Engineer: The target is the Streptomyces transcriptional regulator WhiB: MDWRARGLCLTEDPDLFFPIGGFNSGPAAIQTDEAKAVCRHCPVTRQCLAWAVDAGPVEGIWGGTTEGERRALRRRAVRASRATESAA

The starting nanobody, numbered sequentially along its chain, is: QVQLVESGGGLVQAGDSLTLSCAASGRTSSIIAIGWFRQHPGKEREFVASIGSYGGKTYYADSVKGRFTISRDDVKNMVYLQMNSLKPEDTAVYYCAALDPPHPSKRPREYSYWGQGTQVTVSS

Here is the predicted structure of the unmutated complex.
Amino acid sequence: MDWRARGLCLTEDPDLFFPIGGFNSGPAAIQTDEAKAVCRHCPVTRQCLAWAVDAGPVEGIWGGTTEGERRALRRRAVRASRATESAA
Amino acid sequence: QVQLVESGGGLVQAGDSLTLSCAASGRTSSIIAIGWFRQHPGKEREFVASIGSYGGKTYYADSVKGRFTISRDDVKNMVYLQMNSLKPEDTAVYYCAALDPPHPSKRPREYSYWGQGTQVTVSS
Repeated sequence: MDWRARGLCLTEDPDLFFPIGGFNSGPAAIQTDEAKAVCRHCPVTRQCLAWAVDAGPVEGIWGGTTEGERRALRRRAVRASRATESAA
Repeated sequence: QVQLVESGGGLVQAGDSLTLSCAASGRTSSIIAIGWFRQHPGKEREFVASIGSYGGKTYYADSVKGRFTISRDDVKNMVYLQMNSLKPEDTAVYYCAALDPPHPSKRPREYSYWGQGTQVTVSS
């Protein structure tokens, strides 16, 4: 069985995960927090996040994260990889 | 890969009913929903309806709610769009599409697999 089948978001309004408006607007911030709360309780949040990071820049809330947060995760991974790279 | 084939389009008169079919084949294990979109002449594709692969949750565009019904047959790997009380405004090419990102969406760009479309024409 594919892990996607266990996602809690499958019964939510799809629009919940695509907040409209800027990050700093009150309604968008509230919607973002609500979407993240669904993801916090989701048994497959880790798999969803891994999918979103691998997919590249995508809009919306995935695996409990915004695209800005995923950009930061990618940058952190690149720095860590360079720091551990052997000189041979 | 997932392949989708639409059928059942045609020319009907306002007030008539029509059923569209979408046959899905290939590696469907990661598909969380099948959706119907339509494209009016000169316009972008718009969401019509979707049905979840797990649990059968359905969603409809406001413009079709109460008139259209989406359903599926898991044994046959078929999804159906029953269109009742058709209006000239429903005239469009109808596309079946499959959603593989891990949460639902009504946005065409999140759908990775598309059929070639079937024409529905509703005359007044």

Analyst: All structures and shifts in binding here are predictions, not measurements.

Engineer: Imagine the binder with Ile32→Val + Ile34→Met. How does its affinity compare?

Analyst: It is predicted to be lower, so the starting design remains the incumbent. Ile32 in CDR1 rests against the target's Arg4 and Leu10, while Ile34 makes no steady contact. Valine may fall short of them, but the variant's placement is uncertain and either change could be responsible.

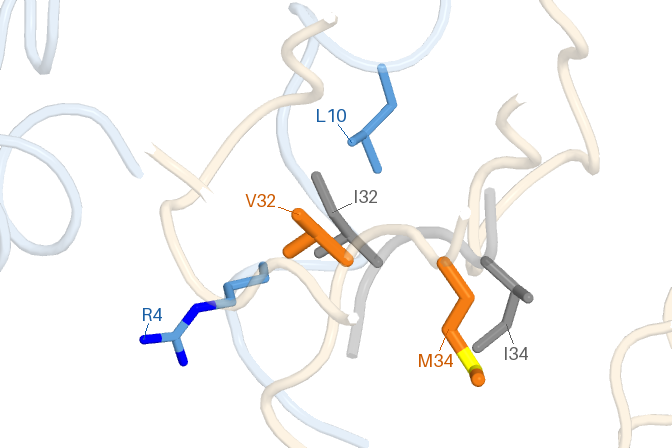
Ile32→Val + Ile34→Met by target Arg4 and Leu10, with old side chains gray, new ones orange and target residues blue. Only one of the repeated predictions is pictured each time, with dashes for its possible hydrogen bonds; the discussion ignores those that don't recur across predictions.

Engineer: Does Tyr59→Asp + Arg109→Leu weaken binding?

Analyst: Yes, in the prediction. Tyr59 hydrogen-bonds to the backbone of target Glu12 and touches Pro14, while Arg109 forms a salt bridge with target Glu59. No reliable pose emerges, but leucine cannot keep that bridge, and aspartate may be unwelcome beside an acidic loop.

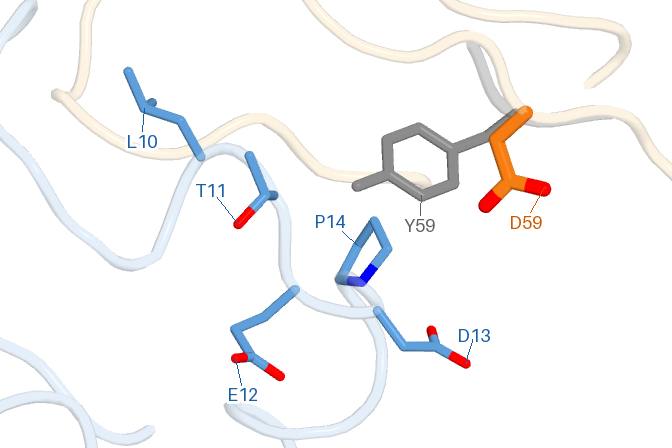
Tyr59→Asp overlaid on the earlier pose, near target Glu12 and Pro14.

Engineer: Is Ser30→Gly + Ser105→Arg bad news?

Analyst: Yes, expected binding drops. Ser30 touches target Arg4 and makes a backbone hydrogen bond with it, and Ser105 lies against target Phe18. Arginine may be too bulky there, or glycine may loosen CDR1; the new contacts are unresolved.

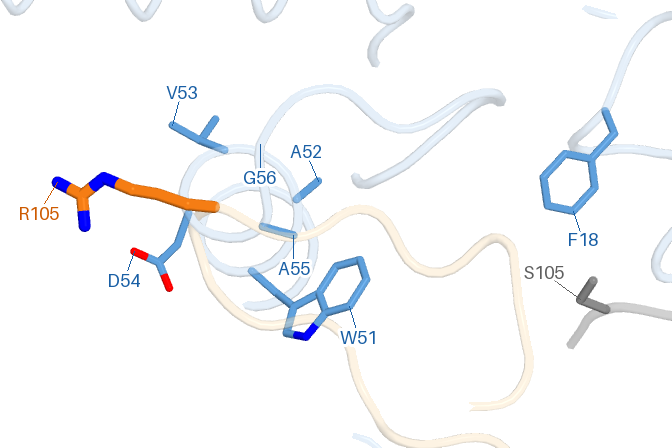
Ser105→Arg overlaid on the earlier pose, near target Phe18 and Trp51.

Engineer: Tell me whether Tyr54→Glu + Pro102→Leu binds better or worse than the incumbent.

Analyst: Worse, as modelled, with no dependable placement. Tyr54 covers the target's Arg4, Ala5 and Leu10, and Pro102 in CDR3 nestles among the target's Trp3, Cys48, Trp51 and Trp62. Losing either ring could spoil the packing.

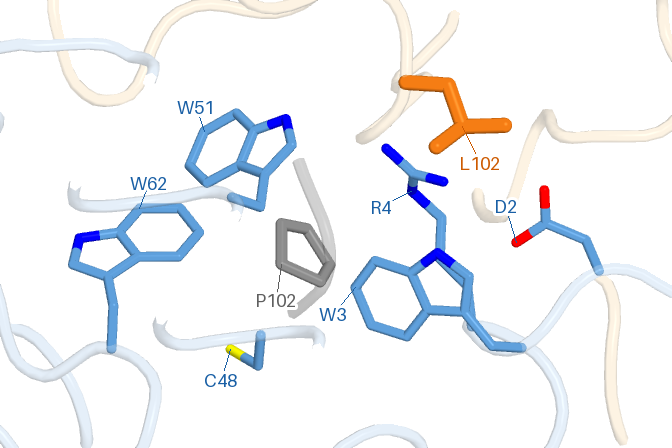
Pro102→Leu overlaid on the earlier pose, among target Trp3, Trp51 and Trp62.

Engineer: Is the Tyr54→Phe + Pro101→Ala variant tighter or looser?

Analyst: Tighter by prediction, and it becomes the incumbent. Phe54 keeps the contacts with target Arg4, Ala5 and Leu10, suggesting the hydroxyl is dispensable. Ala101 touches target Trp51 and Trp62, just as proline does. These unchanged contacts do not explain the gain or show which change supplies it.

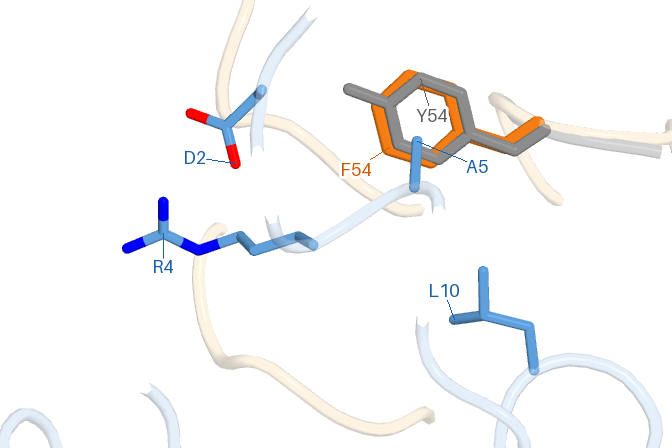
Tyr54→Phe beside target Arg4, Ala5 and Leu10.

Engineer: How would binding shift with Pro102→Ala?

Analyst: It is expected to weaken greatly, and the binder has no clear position. Proline's rigid ring probably both fills the target's tryptophan pocket and shapes CDR3, whereas alanine is smaller and more flexible.

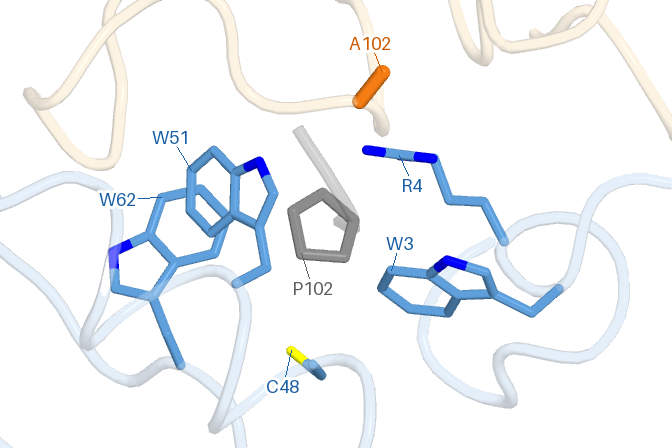
Pro102→Ala overlaid on the earlier pose, among target Trp3, Cys48, Trp51 and Trp62.

Engineer: Suppose the incumbent takes Asp100→Glu + Pro102→Ile. How does affinity compare?

Analyst: Computed affinity is far lower, with no trustworthy pose. The incumbent's Asp100 makes a backbone hydrogen bond with target Arg4. Glutamate might disturb that, and branched isoleucine may fit the pocket poorly despite being hydrophobic.

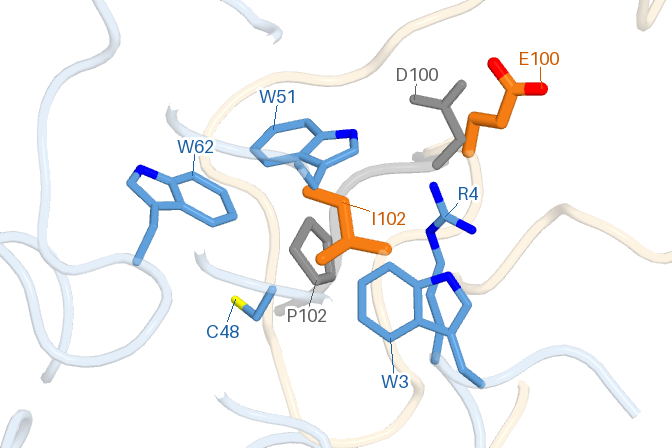
Asp100→Glu + Pro102→Ile overlaid on the earlier pose, near target Arg4, Trp51 and Trp62.

Engineer: Does Ser30→Asp + Tyr59→Lys weaken binding?

Analyst: Yes, the predicted loss is large, and the new geometry is uncertain. Ser30 touches target Arg4, so aspartate might seem suitable. Any benefit may be outweighed by losing tyrosine's hold on target Glu12 and Pro14, though this step cannot separate the two.

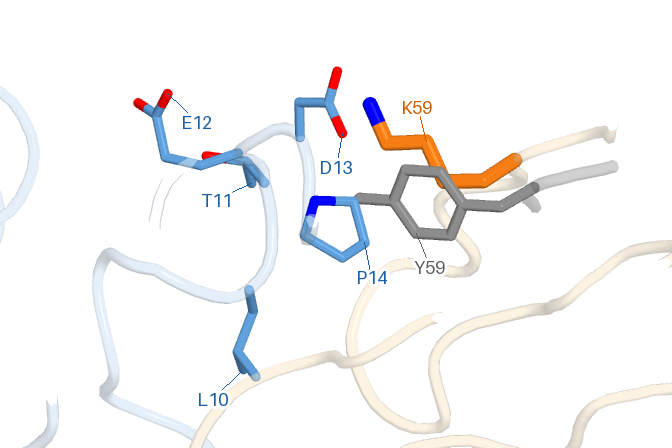
Tyr59→Lys beside target Glu12, Asp13 and Pro14.

Engineer: Is His103→Met bad news for binding?

Analyst: No, it is predicted to be good news, and it carries forward. His103 contacts the target's Cys9, Phe17, Phe18 and Trp62 and hydrogen-bonds to the Ile61 backbone. Methionine keeps those neighbors and trades the bond for packing against Ile61, while binder Asp100 loses its backbone bond with target Arg4. A flexible, nonpolar chain seems to suit this greasy patch better.

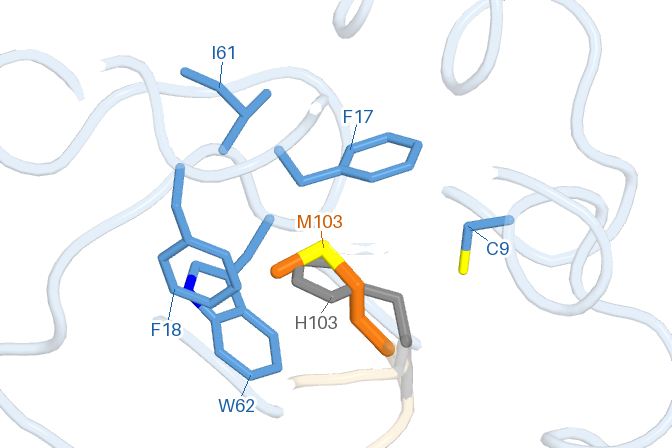
His103→Met among target Cys9, Phe17, Phe18, Ile61 and Trp62.

Engineer: Does Ala101→Leu leave binding better or worse?

Analyst: Far worse in the model, which cannot place the variant reliably. Alanine sits against target Trp51 and Trp62. Proline also fits there, so the space probably accepts only compact residues.

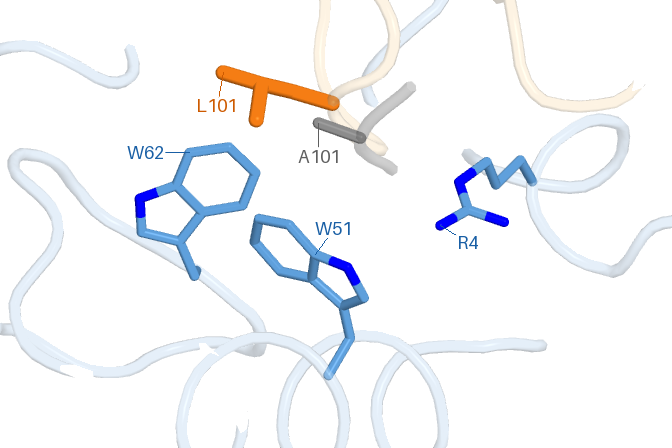
Ala101→Leu beside target Trp51 and Trp62.

Engineer: Relative to the incumbent, is Phe54→Ala + Ser105→Val tighter or looser?

Analyst: Looser, as computed. Ala54 loses steady contact with target Arg4, Ala5 and Leu10. Val105 keeps target Phe18 and adds Trp62, but the binder's Met103, Lys106 and Glu110 lose their packing against target Ile61, Pro14 and Phe18, respectively. Both the missing ring and a disturbed CDR3 could contribute.

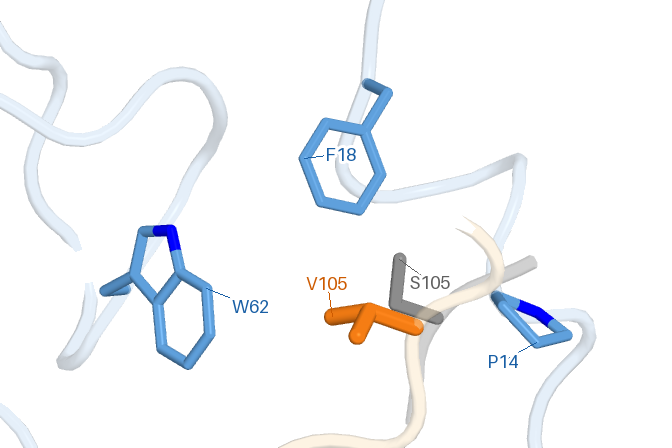
Ser105→Val near target Pro14, Phe18 and Trp62.

Engineer: How would binding respond to Ser30→Gly + Arg107→Lys?

Analyst: It is predicted to weaken. Where serine rests against target Arg4, glycine only grazes it and Asp2. Lys107 keeps arginine's contact with target Phe18 and its salt bridge to Glu59, but no longer packs against that glutamate. Binder Glu110 also leaves Phe18. The combined loss of close contact may be the cause.

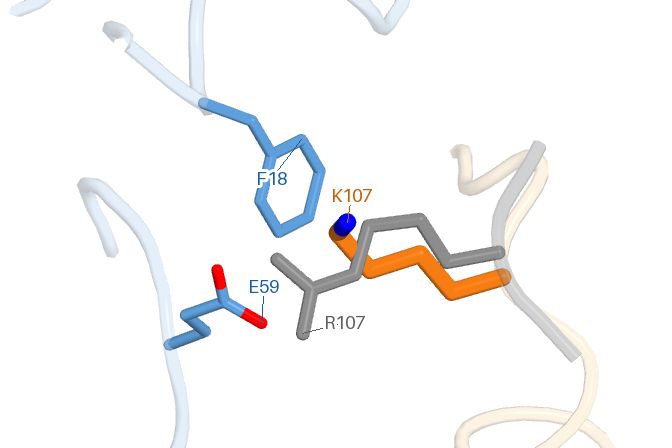
Arg107→Lys beside target Phe18 and Glu59.

Engineer: Imagine Pro102→Gln as the only change. How does affinity compare?

Analyst: Modelled affinity is much lower, and no convincing pose remains. A flexible polar amide is probably a poor substitute for proline's compact ring among the target's tryptophans.

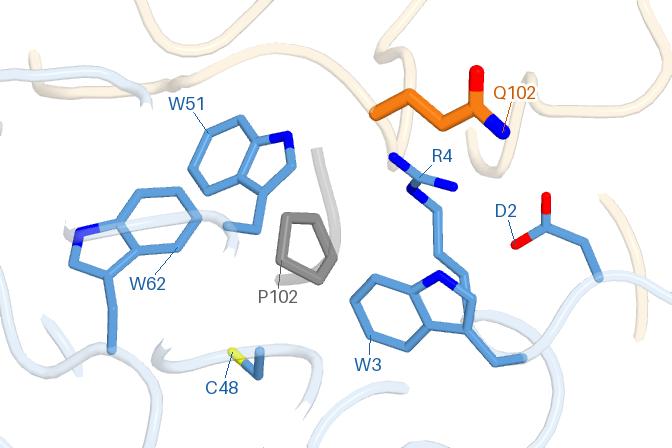
Pro102→Gln overlaid on the earlier pose, among target Trp3, Trp51 and Trp62.

Engineer: Does Ser29→Ala + Asp100→Thr weaken binding?

Analyst: No, predicted binding is about the same, and the incumbent stays. Binder position 29 only brushes target Asp2 either way. Asp100, which now forms a salt bridge with target Arg4, gives way to a threonine making a backbone hydrogen bond there, so the charge appears optional.

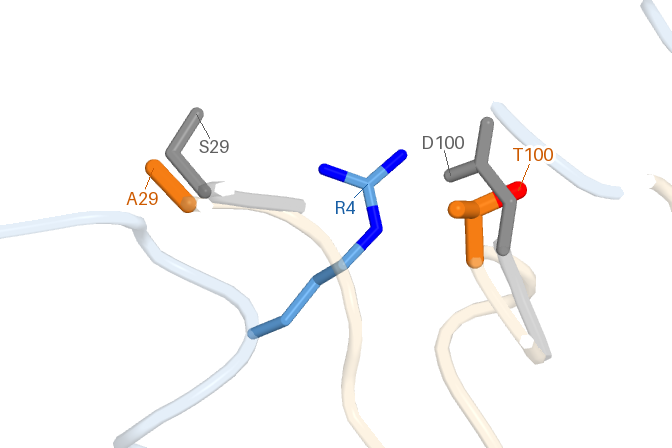
Ser29→Ala + Asp100→Thr near target Arg4.

Engineer: Is Ser105→Met bad news for binding?

Analyst: Yes, predicted binding is far weaker, so the change is not kept. Ser105 lies against target Phe18, and a long side chain probably crowds that spot, though the variant's placement is unresolved.

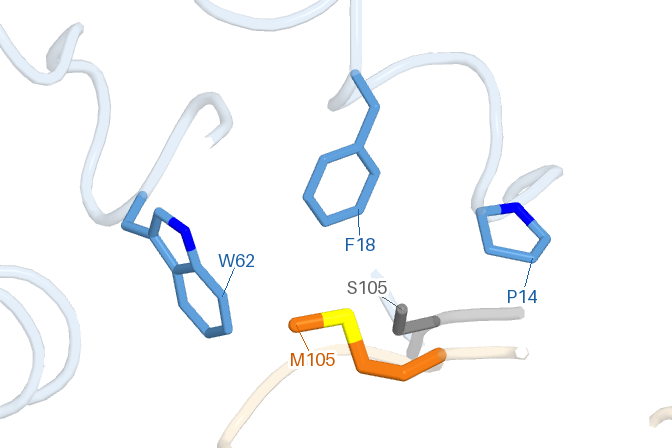
Ser105→Met near target Pro14, Phe18 and Trp62.

Engineer: Tell me whether Gly55→Asn + Leu99→Asn leaves binding better or worse.

Analyst: Better, as computed, and both changes join the incumbent. Gly55 in CDR2 has no steady contact, whereas Asn55 hydrogen-bonds to the backbone of target Leu10. Binder Asp100 regains its backbone bond with target Arg4, although Phe54, Met103 and Arg107 lose packing against target Leu10, Ile61 and Glu59, respectively. The added bonds plausibly help. Position 99 has no steady contact before or after, but could act through the shape of CDR3.

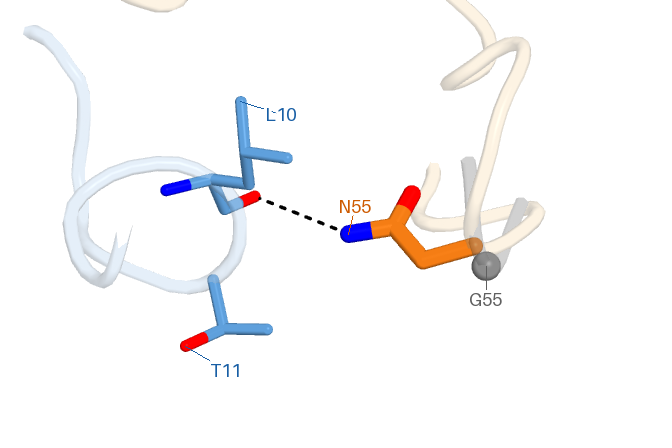
Gly55→Asn beside target Leu10 and Thr11.

Engineer: Is Ile32→Leu + Phe54→Thr tighter or looser?

Analyst: Much looser, as modelled, with no settled pose. Ile32 contacts target Arg4 and Leu10, and Phe54 now covers target Met1, Arg4 and Ala5. Threonine offers less surface and leucine branches differently, so either could undermine that patch.

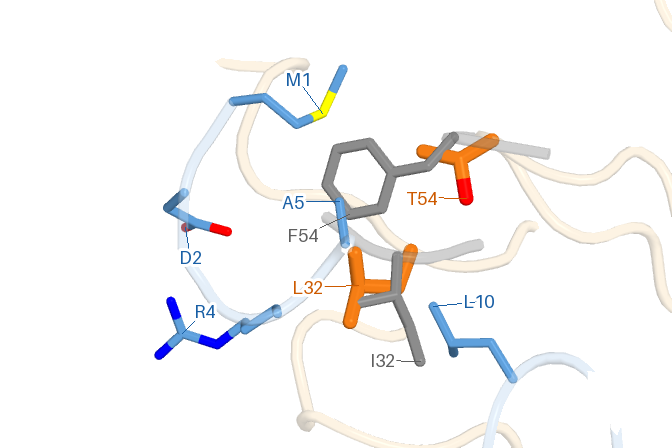
Ile32→Leu + Phe54→Thr near target Met1, Arg4, Ala5 and Leu10.

Engineer: Which design is best overall?

Analyst: The one with Tyr54→Phe + Gly55→Asn + Leu99→Asn + Pro101→Ala + His103→Met. It is predicted to bind far better than the start, with moderate confidence in its interface: QVQLVESGGGLVQAGDSLTLSCAASGRTSSIIAIGWFRQHPGKEREFVASIGSFNGKTYYADSVKGRFTISRDDVKNMVYLQMNSLKPEDTAVYYCAANDAPMPSKRPREYSYWGQGTQVTVSS

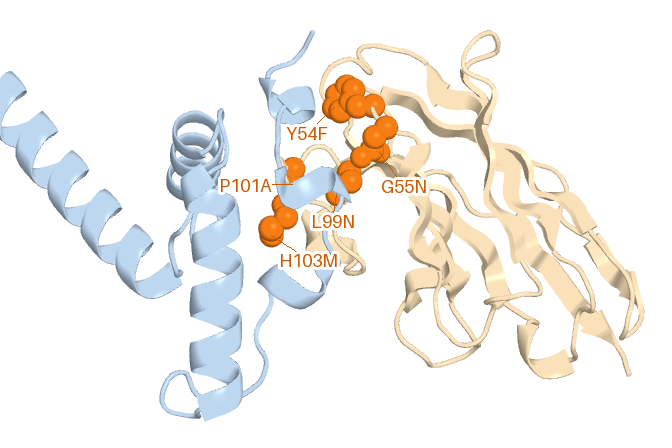
The final complex, with the target pale blue, the binder pale orange and side chains that differ from the start as orange spheres.

Engineer: What does this target want from a binder?

Analyst: The predictions favor a closely fitted CDR3 against the target's aromatic residues: a compact residue at 101, proline at 102, nonpolar methionine at 103 and a small serine at 105. Around that core, they favor the binder's Ile32 and an aromatic ring at 54 over target Arg4, with Asn55 and Tyr59 bonding to the target's backbone. The binder's Lys106 and Arg107 pair with target Asp15 and Glu59. The predictions argue most clearly against replacing Pro102 or adding bulk at 101 or 105 and, from paired changes only, against removing the rings at 54 and 59.